The target is an AraC family transcriptional regulator from Bacteroidaceae.

Target sequence: MIETLPSGIRLKNLIQSQHTEILSREKNNDKFLHLYDIGAYWVAFERSACRLNGLFSKSELTLFRVPDCVEYVVMASVPADEAEVCLSEFIILHDGIYRKVRSEHSLPTGDYRHWHEMAVRSVLL

Starting binder: MKDYFLRIEKKRSGDKPYYKAELSDESGGPPFVLILLFSSDPRKSRFARTVLRDLIEHYRRSQ

Predicted complex (target, then binder):
């Protein structure tokens, strides 16, 4: 039996070790939903968070920052069992905790920037 | 030998509360600091409760 870390610790480790790569995947992300399985939840960031939030009414939005990061990063989370039921047949790449799903939904930069501002306000204001 | 310290605050912006969790280290080099901000809306807080509980149980609290 393999012991697994609690989901909150897996989230911290994911951000600590991979935030640069995660955010790089989201730059100009016109076509994909990038997902990360942290145990009890799958999470997505920025443009992928916007897409995940649009797909799941129960998705929760969280913000994070790391040193030298000027803006808040928006993260969306969905219970893993719900995400597996709805998304597993659409996964085109599966690598450890990372899953990639092709998105059919266009997300113009202006619409995304508006959503991001509203998402930040929804947590803080 | 690197320790992480957790500080959790319930903060308010206008009338809306939110949770701030700050996880930092006390290394001799540049510190790593992770700041997480969660909505306090009870209907949207299950993820927040899970993450906060896990952090509290795993990391030393600051002060």
């Amino acid at each position: 039996m393999i012991e697994t870390l609690p989901s909150g610790i897996r989230l911290k480790n994911l951000i600590q070790s991979q935030h640069t790569e995660i955010l790089s995947r989201e730059k100009n992300n016109d076509k994909f939903l990038h997902l990360y399985d942290i145990g009890a939840y799958w999470v997505a960031f920025e443009r992928s968070a916007c897409r995940l939030n649009g797909l799941f009414s129960k998705s929760e939005l969280t913000l994070f920052r790391v040193p030298d990061c000027v803006e808040y990063v928006v993260m969306a989370s969905v219970p893993a069992d719900e995400a597996e039921v709805c998304l597993s047949e659409f996964i085109i790449l599966h690598d450890g905790i990372y899953r990639k799903v092709r998105s059919e939904h266009s997300l113009p930069t202006g619409d995304y920037r508006h959503w991001h501002e509203m998402a930040v306000r929804s947590v803080l204001l | 030998m690197k320790d992480y310290f957790l500080r959790i605050e319930k903060k308010r912006s206008g009338d809306k509360p939110y949770y701030k969790a700050e996880l930092s280290d006390e290394s001799g080099g540049p510190p790593f600091v992770l700041i997480l901000l969660f909505s306090s809306d009870p209907r949207k807080s299950r993820f927040a409760r899970t993450v906060l509980r896990d952090l509290i149980e795993h990391y030393r609290r600051s002060q």

All structures here are computed, and every statement about binding is a prediction from a modelled interface, not a measurement.

## Mutant 1

Problem: How does the starting binder respond to L23E in strand 2 and Y59L in the helix?

Solution: Predicted binding is reduced. E23 forms a salt bridge with target K12, but L59 loses the tyrosine's hydrogen bond to K12 and its packing against target I9 and K12. That loss may outweigh the new charge pair. The start remains the working design.

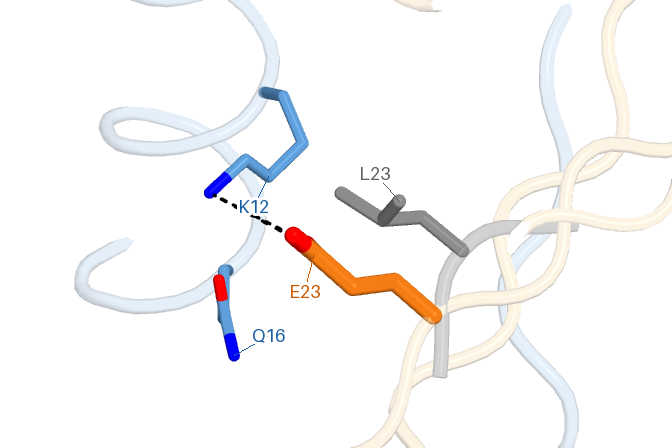
L23E near target K12 and Q16, with the old side chain gray, the new one orange and target residues blue. Here and below, any dashes link polar atoms that lie close in one sampled model; the text follows the consensus of the predictions, so the two can differ.

## Mutant 2

Problem: What does L37Y do in strand 3?

Solution: The modelled interaction gets stronger. Tyrosine keeps leucine's backbone pairing with target L63 and its contacts with target L63, Y72 and L124. It also reaches target R65, adding packing and a hydrogen bond that probably explain the gain. L37Y enters the working design.

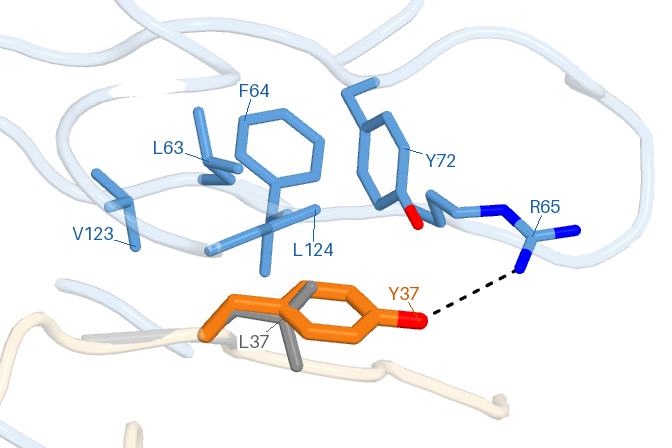
L37Y among target L63, R65, Y72 and L124.

## Mutant 3

Problem: What follows from L34Q and L36V, both in strand 3?

Solution: The mutant is far inferior by the score and is dropped. L34 lies against target K12, I15 and F64, whereas polar Q34 finds no lasting partner. V36 settles against F64, which L36 only grazes. Uncovering this largely hydrophobic patch is the likely cost, though neither replacement is isolated.

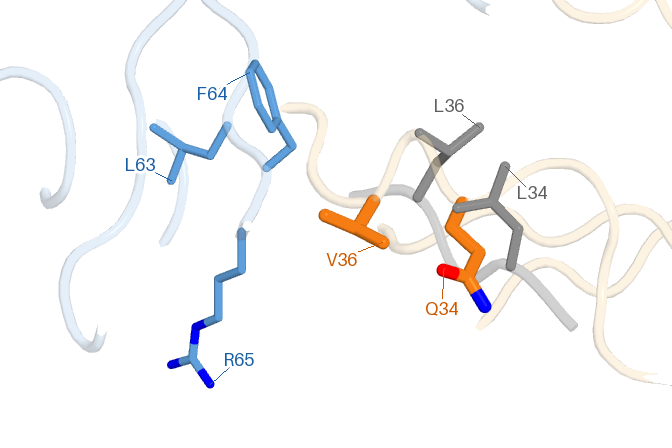
L34Q and L36V beside target L63, F64 and R65.

## Mutant 4

Problem: How do the helix replacements K44D and H58V fare?

Solution: Predicted binding is essentially unchanged. D44 gives up lysine's hydrogen bond to the target S57 backbone and its contact with target K58, so these seem dispensable. Binder V58 touches target I9 as histidine does. Neither replacement is kept.

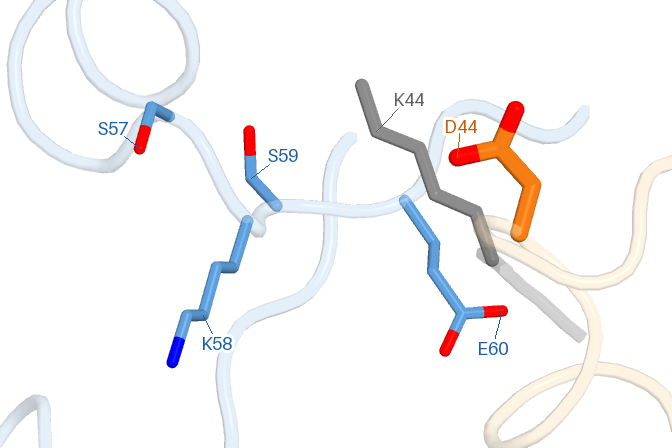
K44D near target S57, K58, S59 and E60.

## Mutant 5

Problem: What happens with L34Y in strand 3 and L55V in the helix?

Solution: The model makes this mutant much less likely to bind. Y34 touches target L11, K12 and I15 but leaves F64, while binder I35 and Y37 lose their hydrogen bonds to target R65. The bulky ring may displace the strand, but shortening L55 could also be responsible, even though V55 meets target I9. Both are discarded.

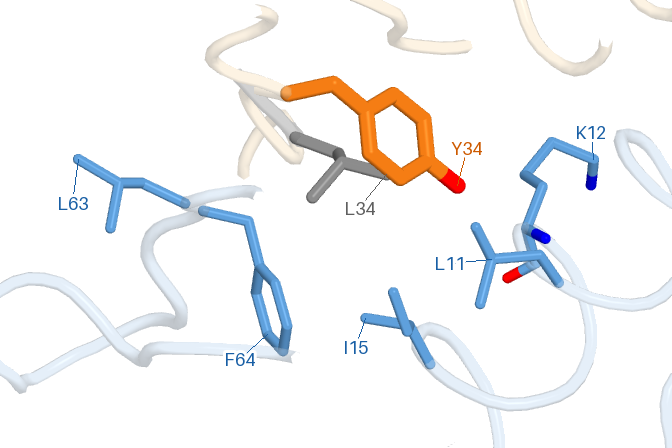
L34Y among target L11, K12, I15 and F64.

## Mutant 6

Problem: What is the effect of Y37V in strand 3?

Solution: Predicted binding is sharply reduced. Valine preserves the backbone pairing with target L63 and touches target Y72 and V123, but falls short of R65 and L124. With tyrosine also beating leucine, reach and hydrogen bonding appear valuable here. Y37 stays.

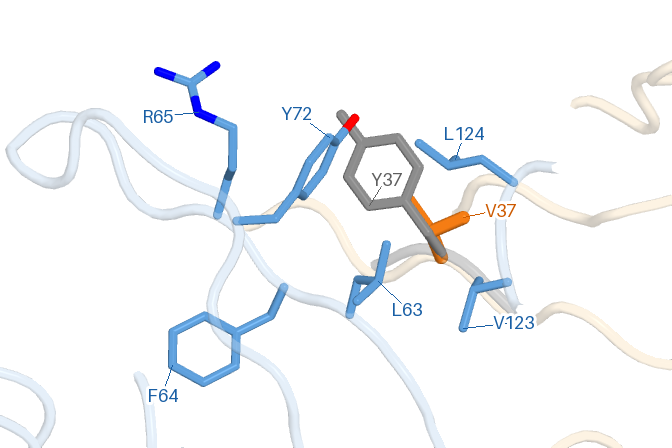
Y37V with target L63, R65, Y72, V123 and L124.

## Mutant 7

Problem: How does V33E in strand 3 compare?

Solution: The two designs are about level by the score. Glutamate rests against target P67 just as valine does, suggesting that this contact tolerates a charged side chain. The working design retains V33.

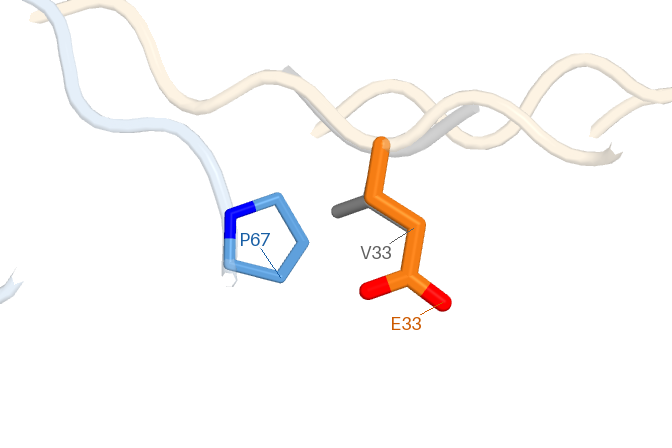
V33E beside target P67.

## Mutant 8

Problem: What comes of I35P in strand 3 with F47L in the helix?

Solution: This is expected to be a far weaker binder, and the model cannot place it reliably. Proline lacks the amide hydrogen for strand pairing, which I35 makes with target R65. Leucine also offers less surface than F47 to the pocket around target Y41 and M75. Broken pairing is a plausible but unproven cause, and both replacements are dropped.

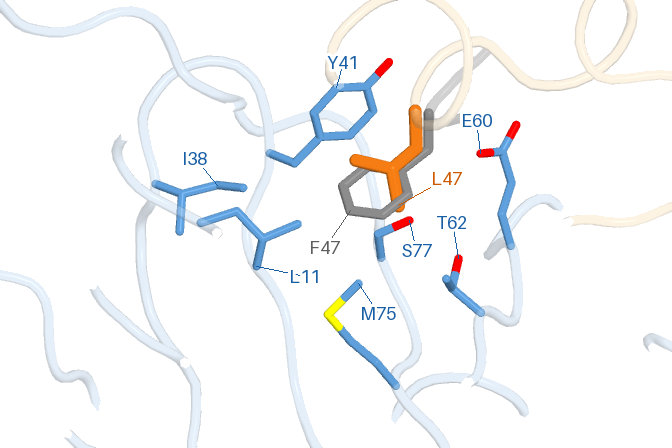
F47L with target L11, I38, Y41, E60, M75 and S77.

## Mutant 9

Problem: What results from K16H in a loop and F47N in the helix?

Solution: Predicted binding hardly moves. N47 loses phenylalanine's contacts with target L11, I38, V43 and M75, but stays against Y41 and gains a hydrogen bond to S77, which may compensate. H16 still touches target L125 without lysine's bond to the target S122 backbone. Neither is adopted, but the ring's apparent dispensability points toward proline as the trouble in mutant 8.

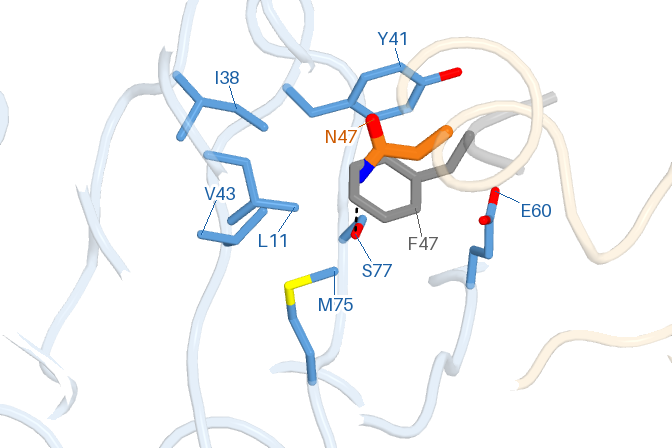
F47N among target L11, I38, Y41, V43, M75 and S77.

## Mutant 10

Problem: What does the helix replacement L55A do?

Solution: The modelled interaction gets much weaker. L55 only brushes target G8 and I9, so losing those contacts hardly explains it. Farther away, binder I35 loses its pairing with target R65, and binder V33 leaves target P67. Leucine may brace the helix against the binder's sheet, which would also fit mutant 5. L55 is retained.

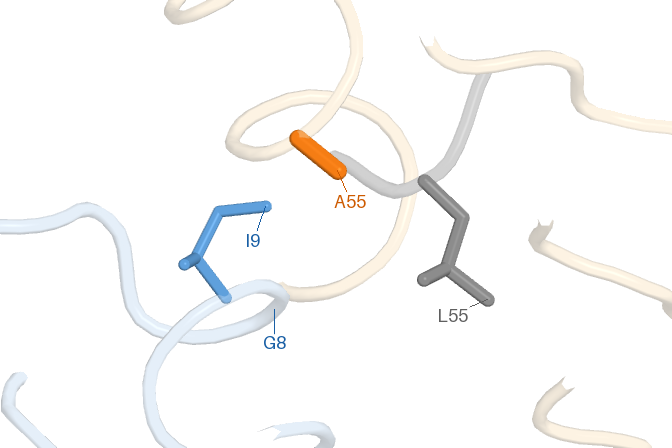
L55A near target G8 and I9.

## Mutant 11

Problem: How does V51M in the helix perform?

Solution: It is about as likely to bind, by the model. Methionine keeps valine's contacts with target G8 and L11 and extends to S7, I38 and Y41. The site apparently has room for a longer nonpolar chain without rewarding it. V51 stays.

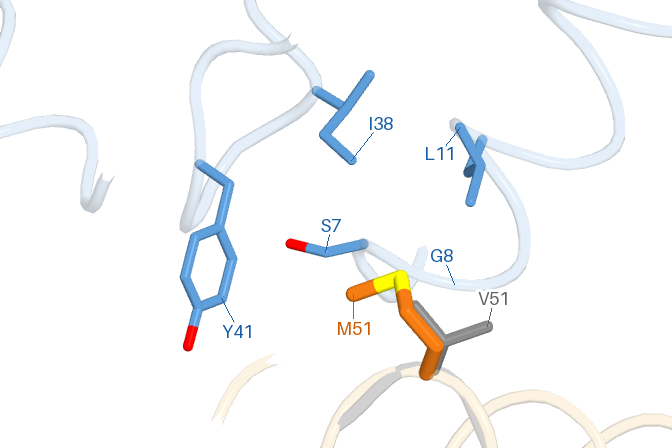
V51M among target S7, G8, L11, I38 and Y41.

## Mutant 12

Problem: What is the effect of S13D in a binder loop?

Solution: Predicted binding stays much the same. Serine and aspartate both only skim target L124 and L125, so the charge probably has little to act on. The replacement is not kept.

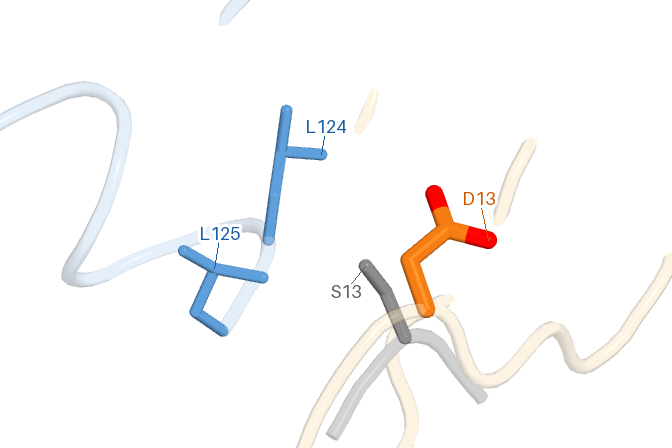
S13D near target L124 and L125.

## Mutant 13

Problem: What follows from D25Y in strand 2 and I35E in strand 3?

Solution: The mutant is neither superior nor inferior by the score. Y25 forfeits aspartate's salt bridge with target K12, while E35 forms one with target R65 and maintains the backbone pairing. Loss and gain may cancel, or both may be minor. The working design stands.

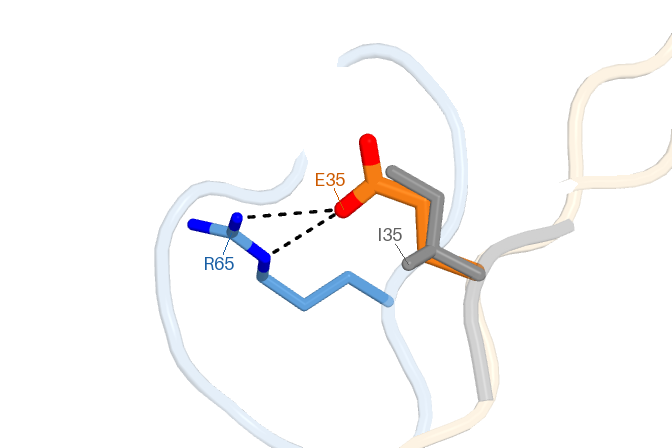
I35E beside target R65.

## Mutant 14

Problem: How do L34D in strand 3 and R46K in the helix fare?

Solution: Predicted binding drops steeply, and both are set aside. D34 abandons target I15 and F64 and scarcely meets K12, while binder I35 no longer pairs with target R65. K46 loses the backbone hydrogen bond to target E60. Charge on a hydrophobic patch is the likelier culprit, given the other losses involving position 34.

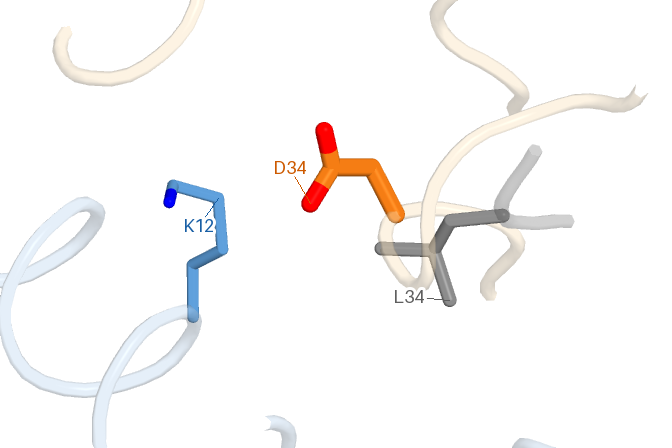
L34D near target K12.

## Mutant 15

Problem: What happens with V51N in the helix?

Solution: A much weaker binder is expected. Asparagine hydrogen-bonds to target S7 but leaves G8 and L11. Binder D54 also loses its bond to the S7 backbone, and binder Y37 its bond to target R65. Since methionine is tolerated, polarity rather than size seems to be the problem. V51 remains.

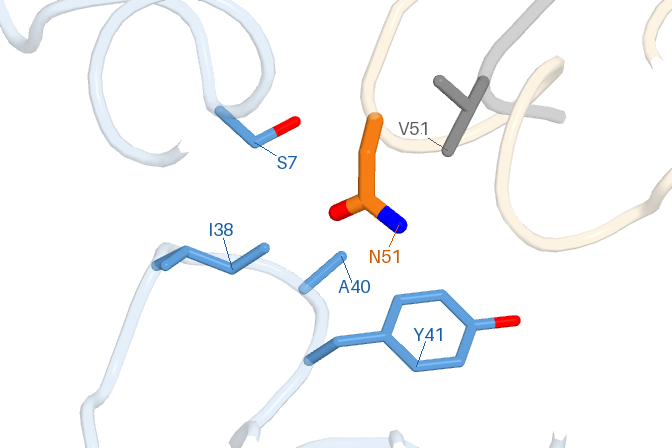
V51N with target S7, I38, A40 and Y41.

## Mutant 16

Problem: What do D25E in strand 2 and H58M in the helix do?

Solution: Predicted binding is improved. The longer E25 keeps the salt bridge with target K12 and adds a hydrogen bond to target Q16. Flexible M58 lies against K12 as well as target I9, histidine's partner. Either or both may account for the gain, and both join the working design.

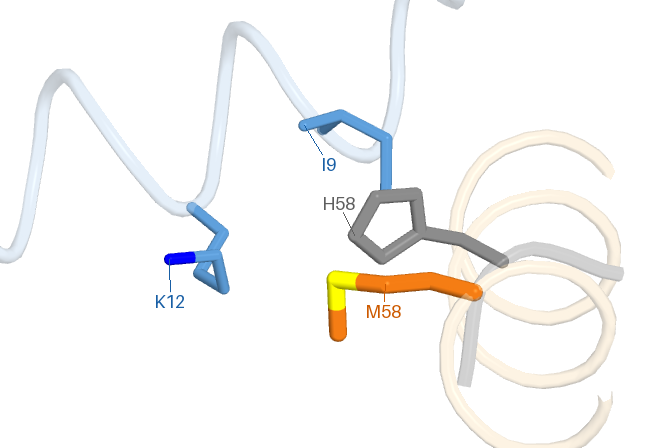
H58M beside target I9 and K12.

## What the predictions favor

The best design carries D25E, L37Y and H58M. It is far superior to the start by the score, and its interface is modelled with confidence.

Final binder: MKDYFLRIEKKRSGDKPYYKAELSEESGGPPFVLILYFSSDPRKSRFARTVLRDLIEMYRRSQ

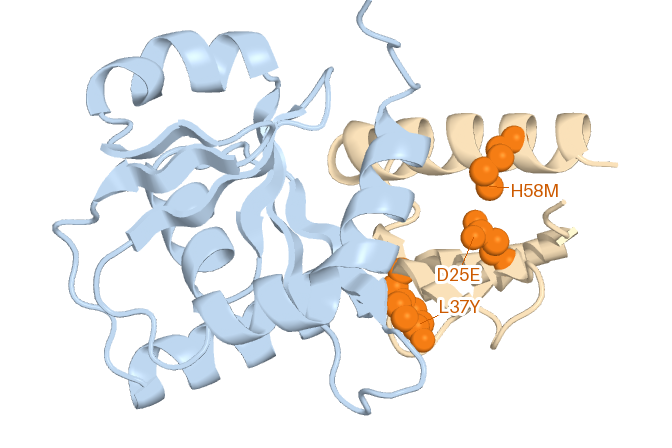
The final complex, with the target pale blue, the binder pale orange and side chains that differ from the start as orange spheres.

The predictions favor a binder strand whose positions 35 and 37 pair with the backbone of target R65 and L63. Tyrosine at 37 does best, adding a side-chain bond to R65. Leucine at 34 suits target I15 and F64, although its alternatives all come with a second replacement.

On the binder helix, the model prefers a nonpolar residue at 51, against target G8 and L11, and leucine at 55, probably for internal support. Glutamate at 25 and methionine at 58 together suit target I9, K12 and Q16. Binder positions 13, 33 and 44 appear permissive, and even 47 accepts asparagine in the pairing tried.

The predictions argue against shortening 37 or 55 and placing a polar residue at 51. Less certainly, they disfavor proline at 35, polar or bulky residues at 34, and giving up Y59.